The binder covers a patch of strands and loops, edged by helices, on the restriction endonuclease type IV Mrr domain-containing protein. This surface mixes nonpolar side chains, charged groups and exposed backbone.

Target sequence: MASKSKAKGNRFEKECVDIAEQHGFAAKRAWGSDGRSLGMSPEVDIIVDYLLNEDTSRTMKVQCKVRKSIASYLLPPDDCDITLIKQDRGEIYATIRYKDLLELIQLTFQLNK

Starting antibody Fv: VH: QVQLQQSGADLVRPGASVKLSCTASGFISITDKIHWVKQRPEQGLEWIGRILLSLLSPKYAPKFQDKATLTADTSSNTAYLQLSSLTSEDTAVYYCGRGGIKDSWGQGTTLTVSS VL: DIVMTQSQKLMSTSVGDRVSITCKASQIVDDYVAWYQQKPGQSPKPLIYLASYRFTGVPDRFTGSGSGTDFTLTINNVQSDDLADYFCLQEYGLPLTFGAGTKLELK

Folding the sequences together gives this model.
Amino acid sequence: MASKSKAKGNRFEKECVDIAEQHGFAAKRAWGSDGRSLGMSPEVDIIVDYLLNEDTSRTMKVQCKVRKSIASYLLPPDDCDITLIKQDRGEIYATIRYKDLLELIQLTFQLNK
Amino acid sequence: QVQLQQSGADLVRPGASVKLSCTASGFISITDKIHWVKQRPEQGLEWIGRILLSLLSPKYAPKFQDKATLTADTSSNTAYLQLSSLTSEDTAVYYCGRGGIKDSWGQGTTLTVSS
Amino acid sequence: DIVMTQSQKLMSTSVGDRVSITCKASQIVDDYVAWYQQKPGQSPKPLIYLASYRFTGVPDRFTGSGSGTDFTLTINNVQSDDLADYFCLQEYGLPLTFGAGTKLELK
Repeated sequence: MASKSKAKGNRFEKECVDIAEQHGFAAKRAWGSDGRSLGMSPEVDIIVDYLLNEDTSRTMKVQCKVRKSIASYLLPPDDCDITLIKQDRGEIYATIRYKDLLELIQLTFQLNK
Repeated sequence: QVQLQQSGADLVRPGASVKLSCTASGFISITDKIHWVKQRPEQGLEWIGRILLSLLSPKYAPKFQDKATLTADTSSNTAYLQLSSLTSEDTAVYYCGRGGIKDSWGQGTTLTVSS
Repeated sequence: DIVMTQSQKLMSTSVGDRVSITCKASQIVDDYVAWYQQKPGQSPKPLIYLASYRFTGVPDRFTGSGSGTDFTLTINNVQSDDLADYFCLQEYGLPLTFGAGTKLELK
């Protein structure tokens, strides 16, 4: 059970890295090949380098979670680009398709280069 | 994995120009940059500049704007550092590097400027 | 230009000790600081990026900490192979700037 869930999570992390690389970003898992953390925070699963403009590089720290199902109200429906969600008295969070986020970052660089 | 292979040591006369090379083996993303760094004996590391490979767009430290020219040939995955009007102050080891989360450095190229 | 200051140019230590090397930025650089190790005749070896993340293959006795302006590289259980120069680099903005370095030597 735990090894199957960990293998599923590891495959998802690699998939997220591959997608980022396909969009032209440098990315890697935040874990070593020996399964040891490469950083101080266990919540960061992958990291993605991106450009704001020609002068400015930044790094996005990403947590990756894969589940059998996700509550539908957390996901953007086909007609929506983004779902905004909030706990009472909490911050507002946004869900967006991963590829759309990457494309927005690419577009930001193209406009600011 | 990306590895950076630099051109061999060079001995040149004052006033000449030289072109140092740095070849990447492996994947190059649209966010990849090649950085160049100068190190003189018993001195610190000085960032010369970097070239953004996707746009062939160089940026330079102010000290090197009139000394260095950064170019690249994406078909061969090779970046170049050209140094002009060489003086003894240009005698140094020159490194190329990839920077960021995929940080790696070439082995260095020793340039000696001597009459 | 962002100045990276390593106030200690030389630190003497013994095998097995714990050593802390500091680096201070002249302005906020968030966590965009890297640490490098360099031995004579060799190219710099990347140790730490994003202030605290180890590059693959770096022993876990090397730890980085700090954010904003104050950064520390800590070496636990120093080995003879760790005797080298150590320097920080800020990657927050251009031009990229290095600290002047801290040499770690045996007592």

Numbering is sequential along each chain, not by an antibody scheme. Every structure here, and every gain, loss or tie, is a computational estimate rather than a measurement.

## Design 1: heavy 30

With the starting design as the baseline, I to D at heavy position 30 raises predicted affinity. Both residues rest against target G24 and share a backbone hydrogen bond with it, so the local contacts do not explain the gain. This design becomes the current lead.

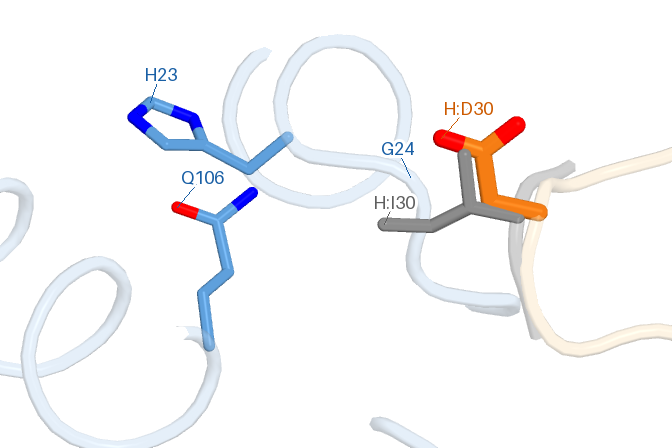
I to D at heavy position 30 near target G24, with the old side chain gray, the new one orange and target residues blue. Throughout, dashed lines are the polar contacts of just the one model drawn; the discussion ignores those that don't recur across predictions.

## Design 2: heavy 55

Assuming the binder acquires L to E at heavy position 55, the complex is predicted to be about as stable as before. The glutamate forms a salt bridge with target K113, but leaves target F109 and sits near the like charge of target E54. These effects may cancel. The current lead stays.

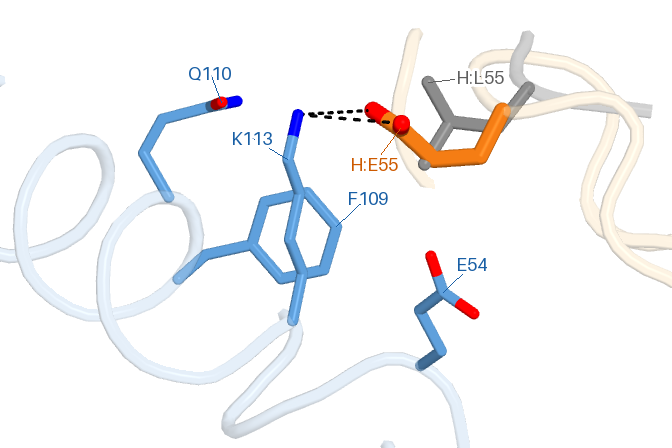
L to E at heavy position 55, with target E54, F109 and K113.

## Design 3: heavy 100, light 49

With G to E at heavy position 100 and Y to F at light position 49, affinity is estimated to be lower than the current lead's. Where glycine only grazes target D49, glutamate presses a second negative charge against it. Light F49 keeps target K28 and I47 and adds M40. Repulsion is a plausible cause, though neither change is isolated.

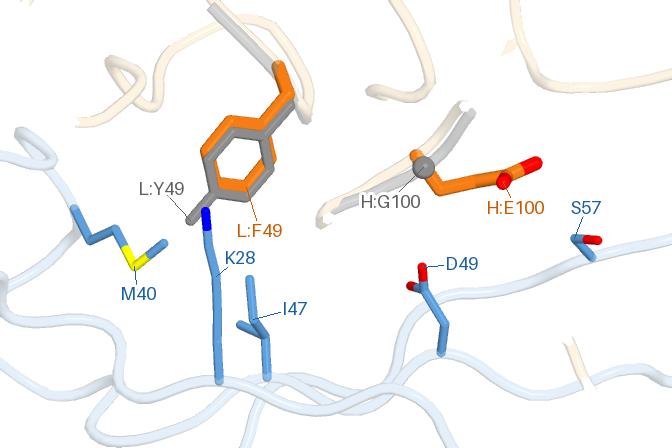
G to E at heavy position 100 and Y to F at light position 49, with target K28, M40, I47 and D49.

## Design 4: light 53

Predicted binding after Y to R at light position 53 is tentatively reduced. In CDR-L2, tyrosine lies against target G39 and I47, while arginine shifts to A30, M40 and V44. Light R54 also loses its hydrogen bond to the target S37 backbone. A charged group probably suits this nonpolar patch poorly.

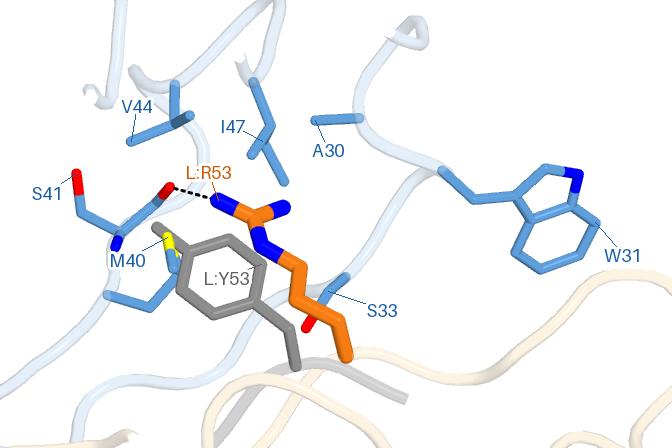
Y to R at light position 53, with target A30, M40, V44 and I47.

## Design 5: light 53

If Y to M is applied at light position 53, binding is expected to go up. Methionine keeps target I47 and exchanges G39 for A30, L38 and M40. A flexible, uncharged chain may fit this patch better than either a rigid ring or arginine. The change joins the current lead.

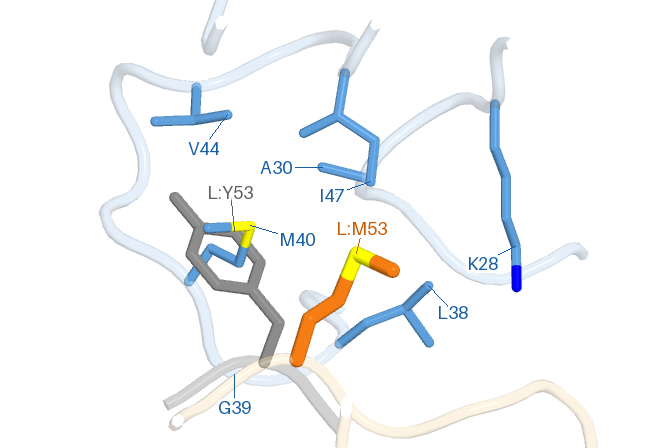
Y to M at light position 53, with target A30, L38, M40 and I47.

## Design 6: heavy 100

Next to the current lead, the design with G to H at heavy position 100 is predicted to bind about equally well. Histidine makes fuller contact with target D49 than glycine does and hydrogen bonds to target T59. The added contacts bring no clear benefit, and glycine stays.

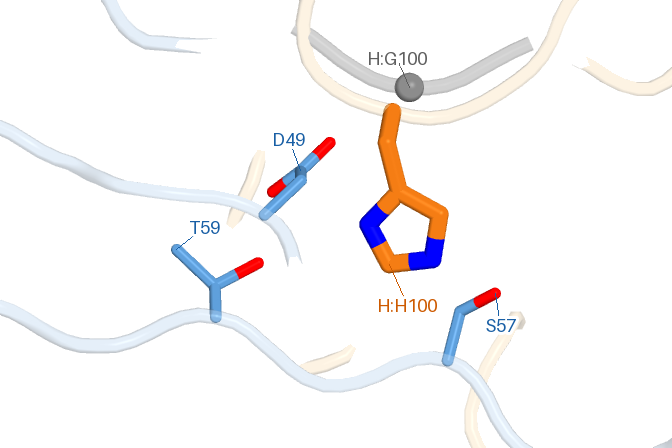
G to H at heavy position 100, with target D49, S57 and T59.

## Design 7: heavy 57

Against the current lead, S to Y at heavy position 57 sharply lowers predicted affinity. Serine hydrogen bonds to target E54, whereas tyrosine merely leans on it, and heavy L55 loses its contact there. The site seems to need a short polar side chain.

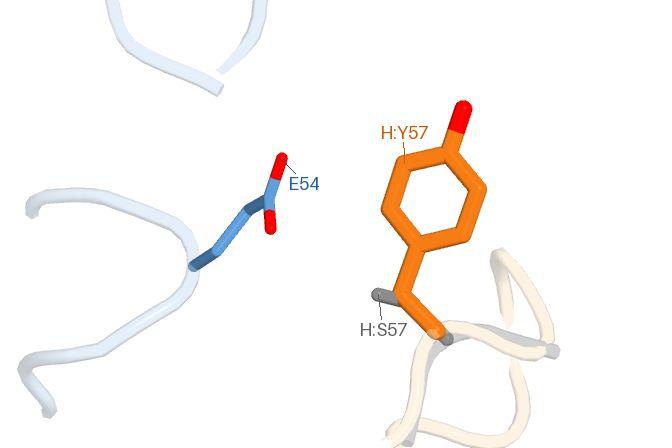
S to Y at heavy position 57, with target E54.

## Design 8: heavy 29, light 32

Given S to F at heavy position 29 and Y to N at light position 32, the modelled complex is far less stable. Heavy F29 settles against target E21, G24, F25 and A26, where serine makes little contact. Light N32, however, gives up tyrosine's hydrogen bond to the target T59 backbone and most of its contact with R58. That loss may dominate, but the changes are not separated.

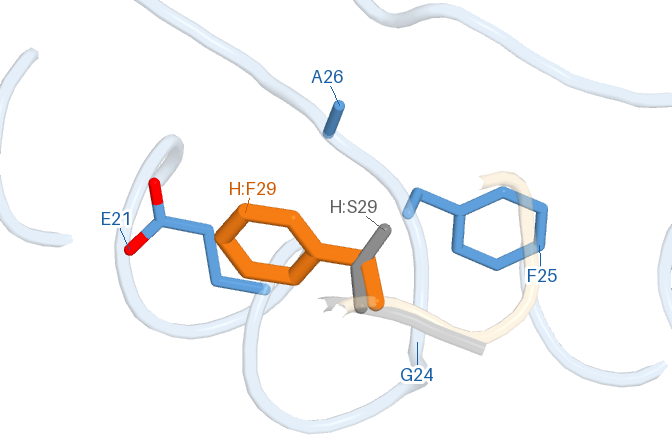
S to F at heavy position 29, with target E21, G24, F25 and A26.

## Design 9: light 50

With L to F at light position 50, estimated affinity falls below the current lead's. The ring keeps target M40 and T59 but trades I47 for K61, and the salt bridge from light D31 to target K61 disappears. The extra bulk may disrupt that pairing.

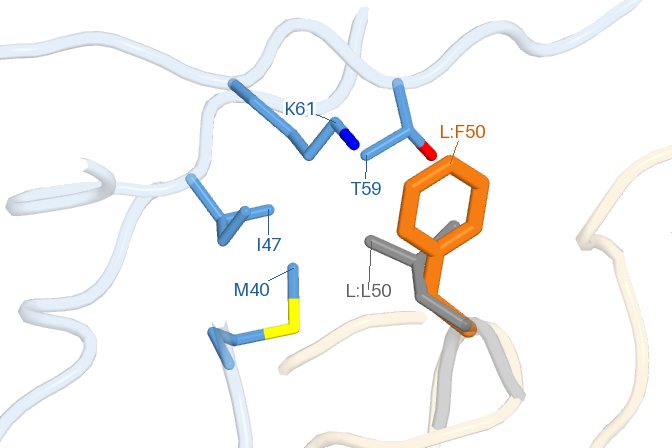
L to F at light position 50, with target M40, I47, T59 and K61.

## Design 10: heavy 33 and 55

After K to L at heavy position 33 and L to E at heavy position 55, predicted binding is tentatively improved. Heavy L33 loses lysine's hydrogen bond to target S57 and only brushes the surface. Heavy E55 again pairs with target K113, close to target E54. Since that change alone is neutral on an earlier lead, removing the lysine may help, by itself or in combination, though the contacts do not show how. Both changes carry forward.

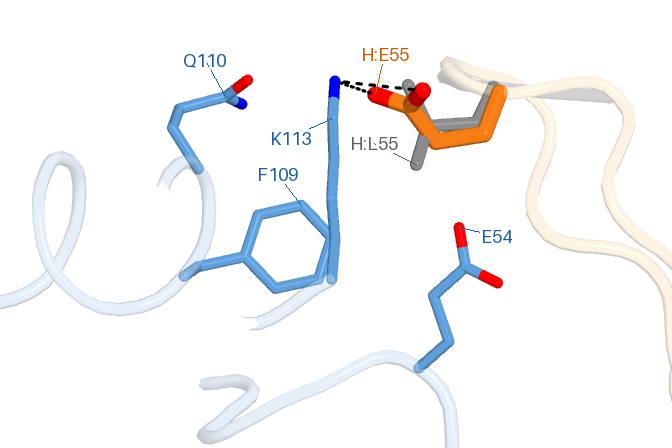
L to E at heavy position 55, with target E54, F109 and K113.

## Design 11: light 32

If Y to F is applied at light position 32, binding is expected to drop steeply. The change removes the hydroxyl, the likely source of the hydrogen bond to the target T59 backbone. The variant cannot be placed reliably on the target, so this explanation rests on the old contacts alone.

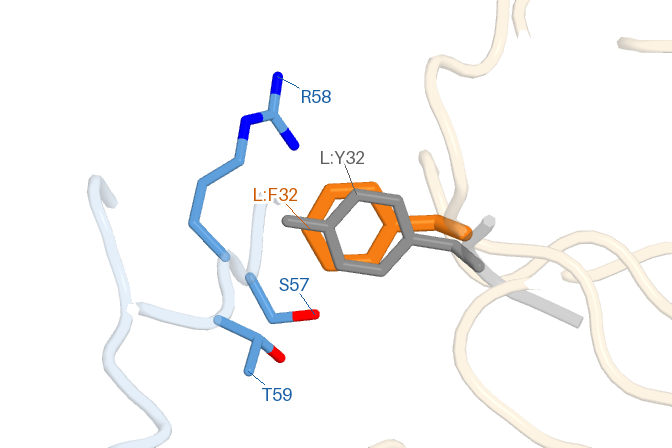
Y to F at light position 32, with target S57, R58 and T59.

## Design 12: heavy 52 and 101

The design with L to G at heavy position 52 and I to L at heavy position 101 is predicted to bind far worse than the current lead. Glycine abandons the hydrophobic contacts with target L51 and F109. In CDR-H3, leucine loses target K28, V48 and the backbone hydrogen bond to D49. The heavy E55 salt bridge also goes. Either change could be responsible.

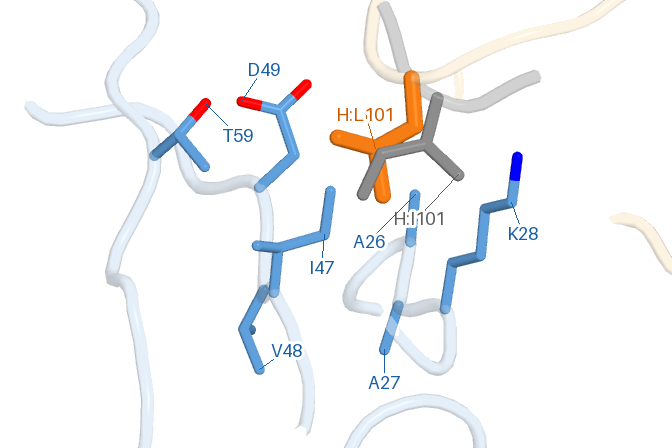
I to L at heavy position 101, with target A26, A27, K28, I47, V48 and D49.

## Design 13: heavy 52, light 52

Relative to the current lead, L to H at heavy position 52 with S to N at light position 52 greatly lowers predicted affinity. No dependable model of the complex emerges. Polar histidine may be a poor substitute against target L51 and F109, but an effect of asparagine, where serine skims target L38, G39 and M40, cannot be excluded.

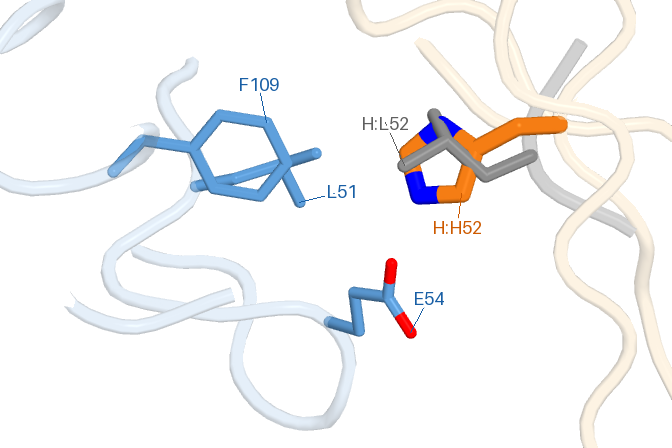
L to H at heavy position 52, overlaid on the earlier design's pose, with target L51, E54 and F109.

## Design 14: light 31 and 52

Assuming D to I at light position 31 and S to D at light position 52, the complex is predicted to be much less stable. Isoleucine cannot keep the salt bridge to target K61. The new aspartate, like serine, makes only glancing contact, but brings a charge near nonpolar target L38 and M40. Both changes may contribute.

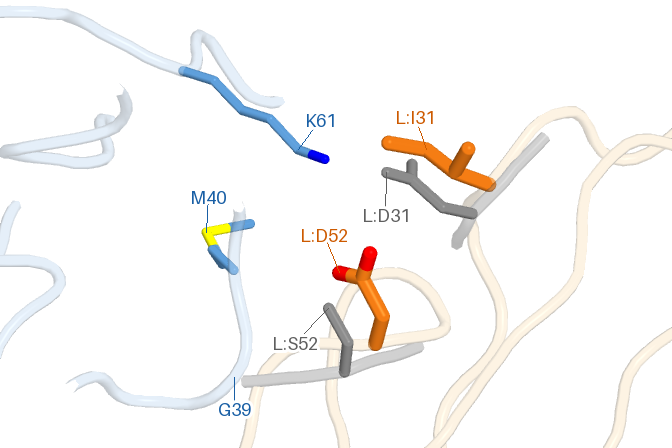
D to I at light position 31 and S to D at light position 52, with target G39, M40 and K61.

## Design 15: heavy 31 and 50

With T to S at heavy position 31 and R to K at heavy position 50, estimated affinity is close to the current lead's. Serine trades a hydrogen bond to the target G24 backbone for contact with target L51. Lysine keeps arginine's bond to the target E54 backbone and adds a salt bridge with D55. Gains and losses may balance, and neither change is kept.

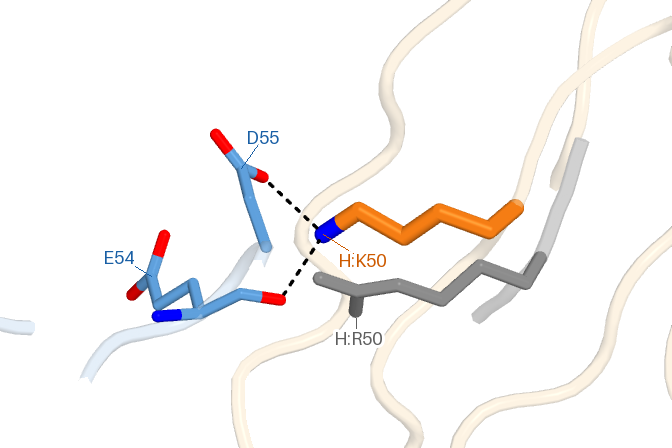
R to K at heavy position 50, with target E54 and D55.

## Design 16: light 49 and 52

After Y to T at light position 49 and S to I at light position 52, predicted binding is tentatively improved. Threonine, in the framework, gives up tyrosine's contact with target I47 and its hydrogen bonds to D49 and T59. Isoleucine rests against target M40, which serine hardly reaches, and heavy T31 regains a backbone hydrogen bond with target G24. Added nonpolar contact may outweigh the lost bonds, though neither change is tested alone. Both are kept.

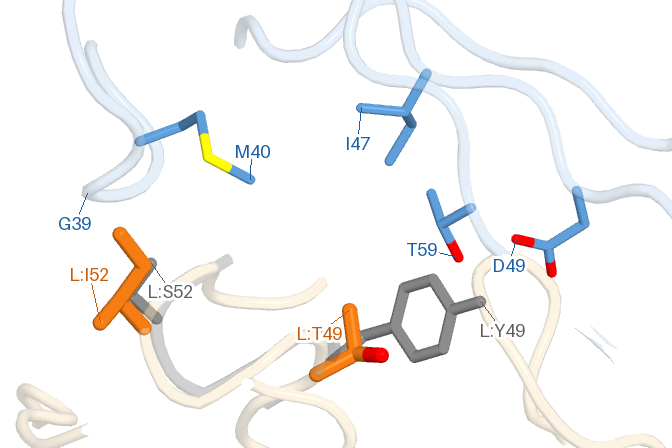
Y to T at light position 49 and S to I at light position 52, with target M40, I47, D49 and T59.

## The resulting binder

Design 16 is the best overall and is predicted to bind far better than the start. It carries heavy D30, L33 and E55 with light T49, I52 and M53.

Final sequence: VH: QVQLQQSGADLVRPGASVKLSCTASGFISDTDLIHWVKQRPEQGLEWIGRILLSELSPKYAPKFQDKATLTADTSSNTAYLQLSSLTSEDTAVYYCGRGGIKDSWGQGTTLTVSS VL: DIVMTQSQKLMSTSVGDRVSITCKASQIVDDYVAWYQQKPGQSPKPLITLAIMRFTGVPDRFTGSGSGTDFTLTINNVQSDDLADYFCLQEYGLPLTFGAGTKLELK

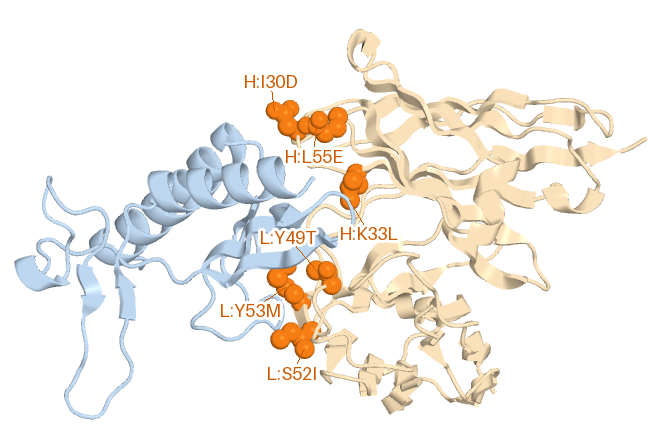
The whole final complex, with the target pale blue, the binder pale orange and side chains that differ from the start as orange spheres.

The predictions favor nonaromatic, hydrophobic side chains over the patch around target M40 and I47: methionine at light 53, leucine at light 50 and, on paired evidence, isoleucine at light 52. They strongly favor keeping two hydrogen bonding residues, light Y32 at the target T59 backbone and the small heavy S57 at target E54.

Combined changes suggest, less directly, keeping heavy I101 against the target strands, heavy L52 on target L51 and F109, and acidic light D31 opposite target K61. The predictions argue against arginine at light 53, aromatic rings at light 50 or heavy 57, loss of the light Y32 hydroxyl and, more tentatively, a negative charge beside target D49.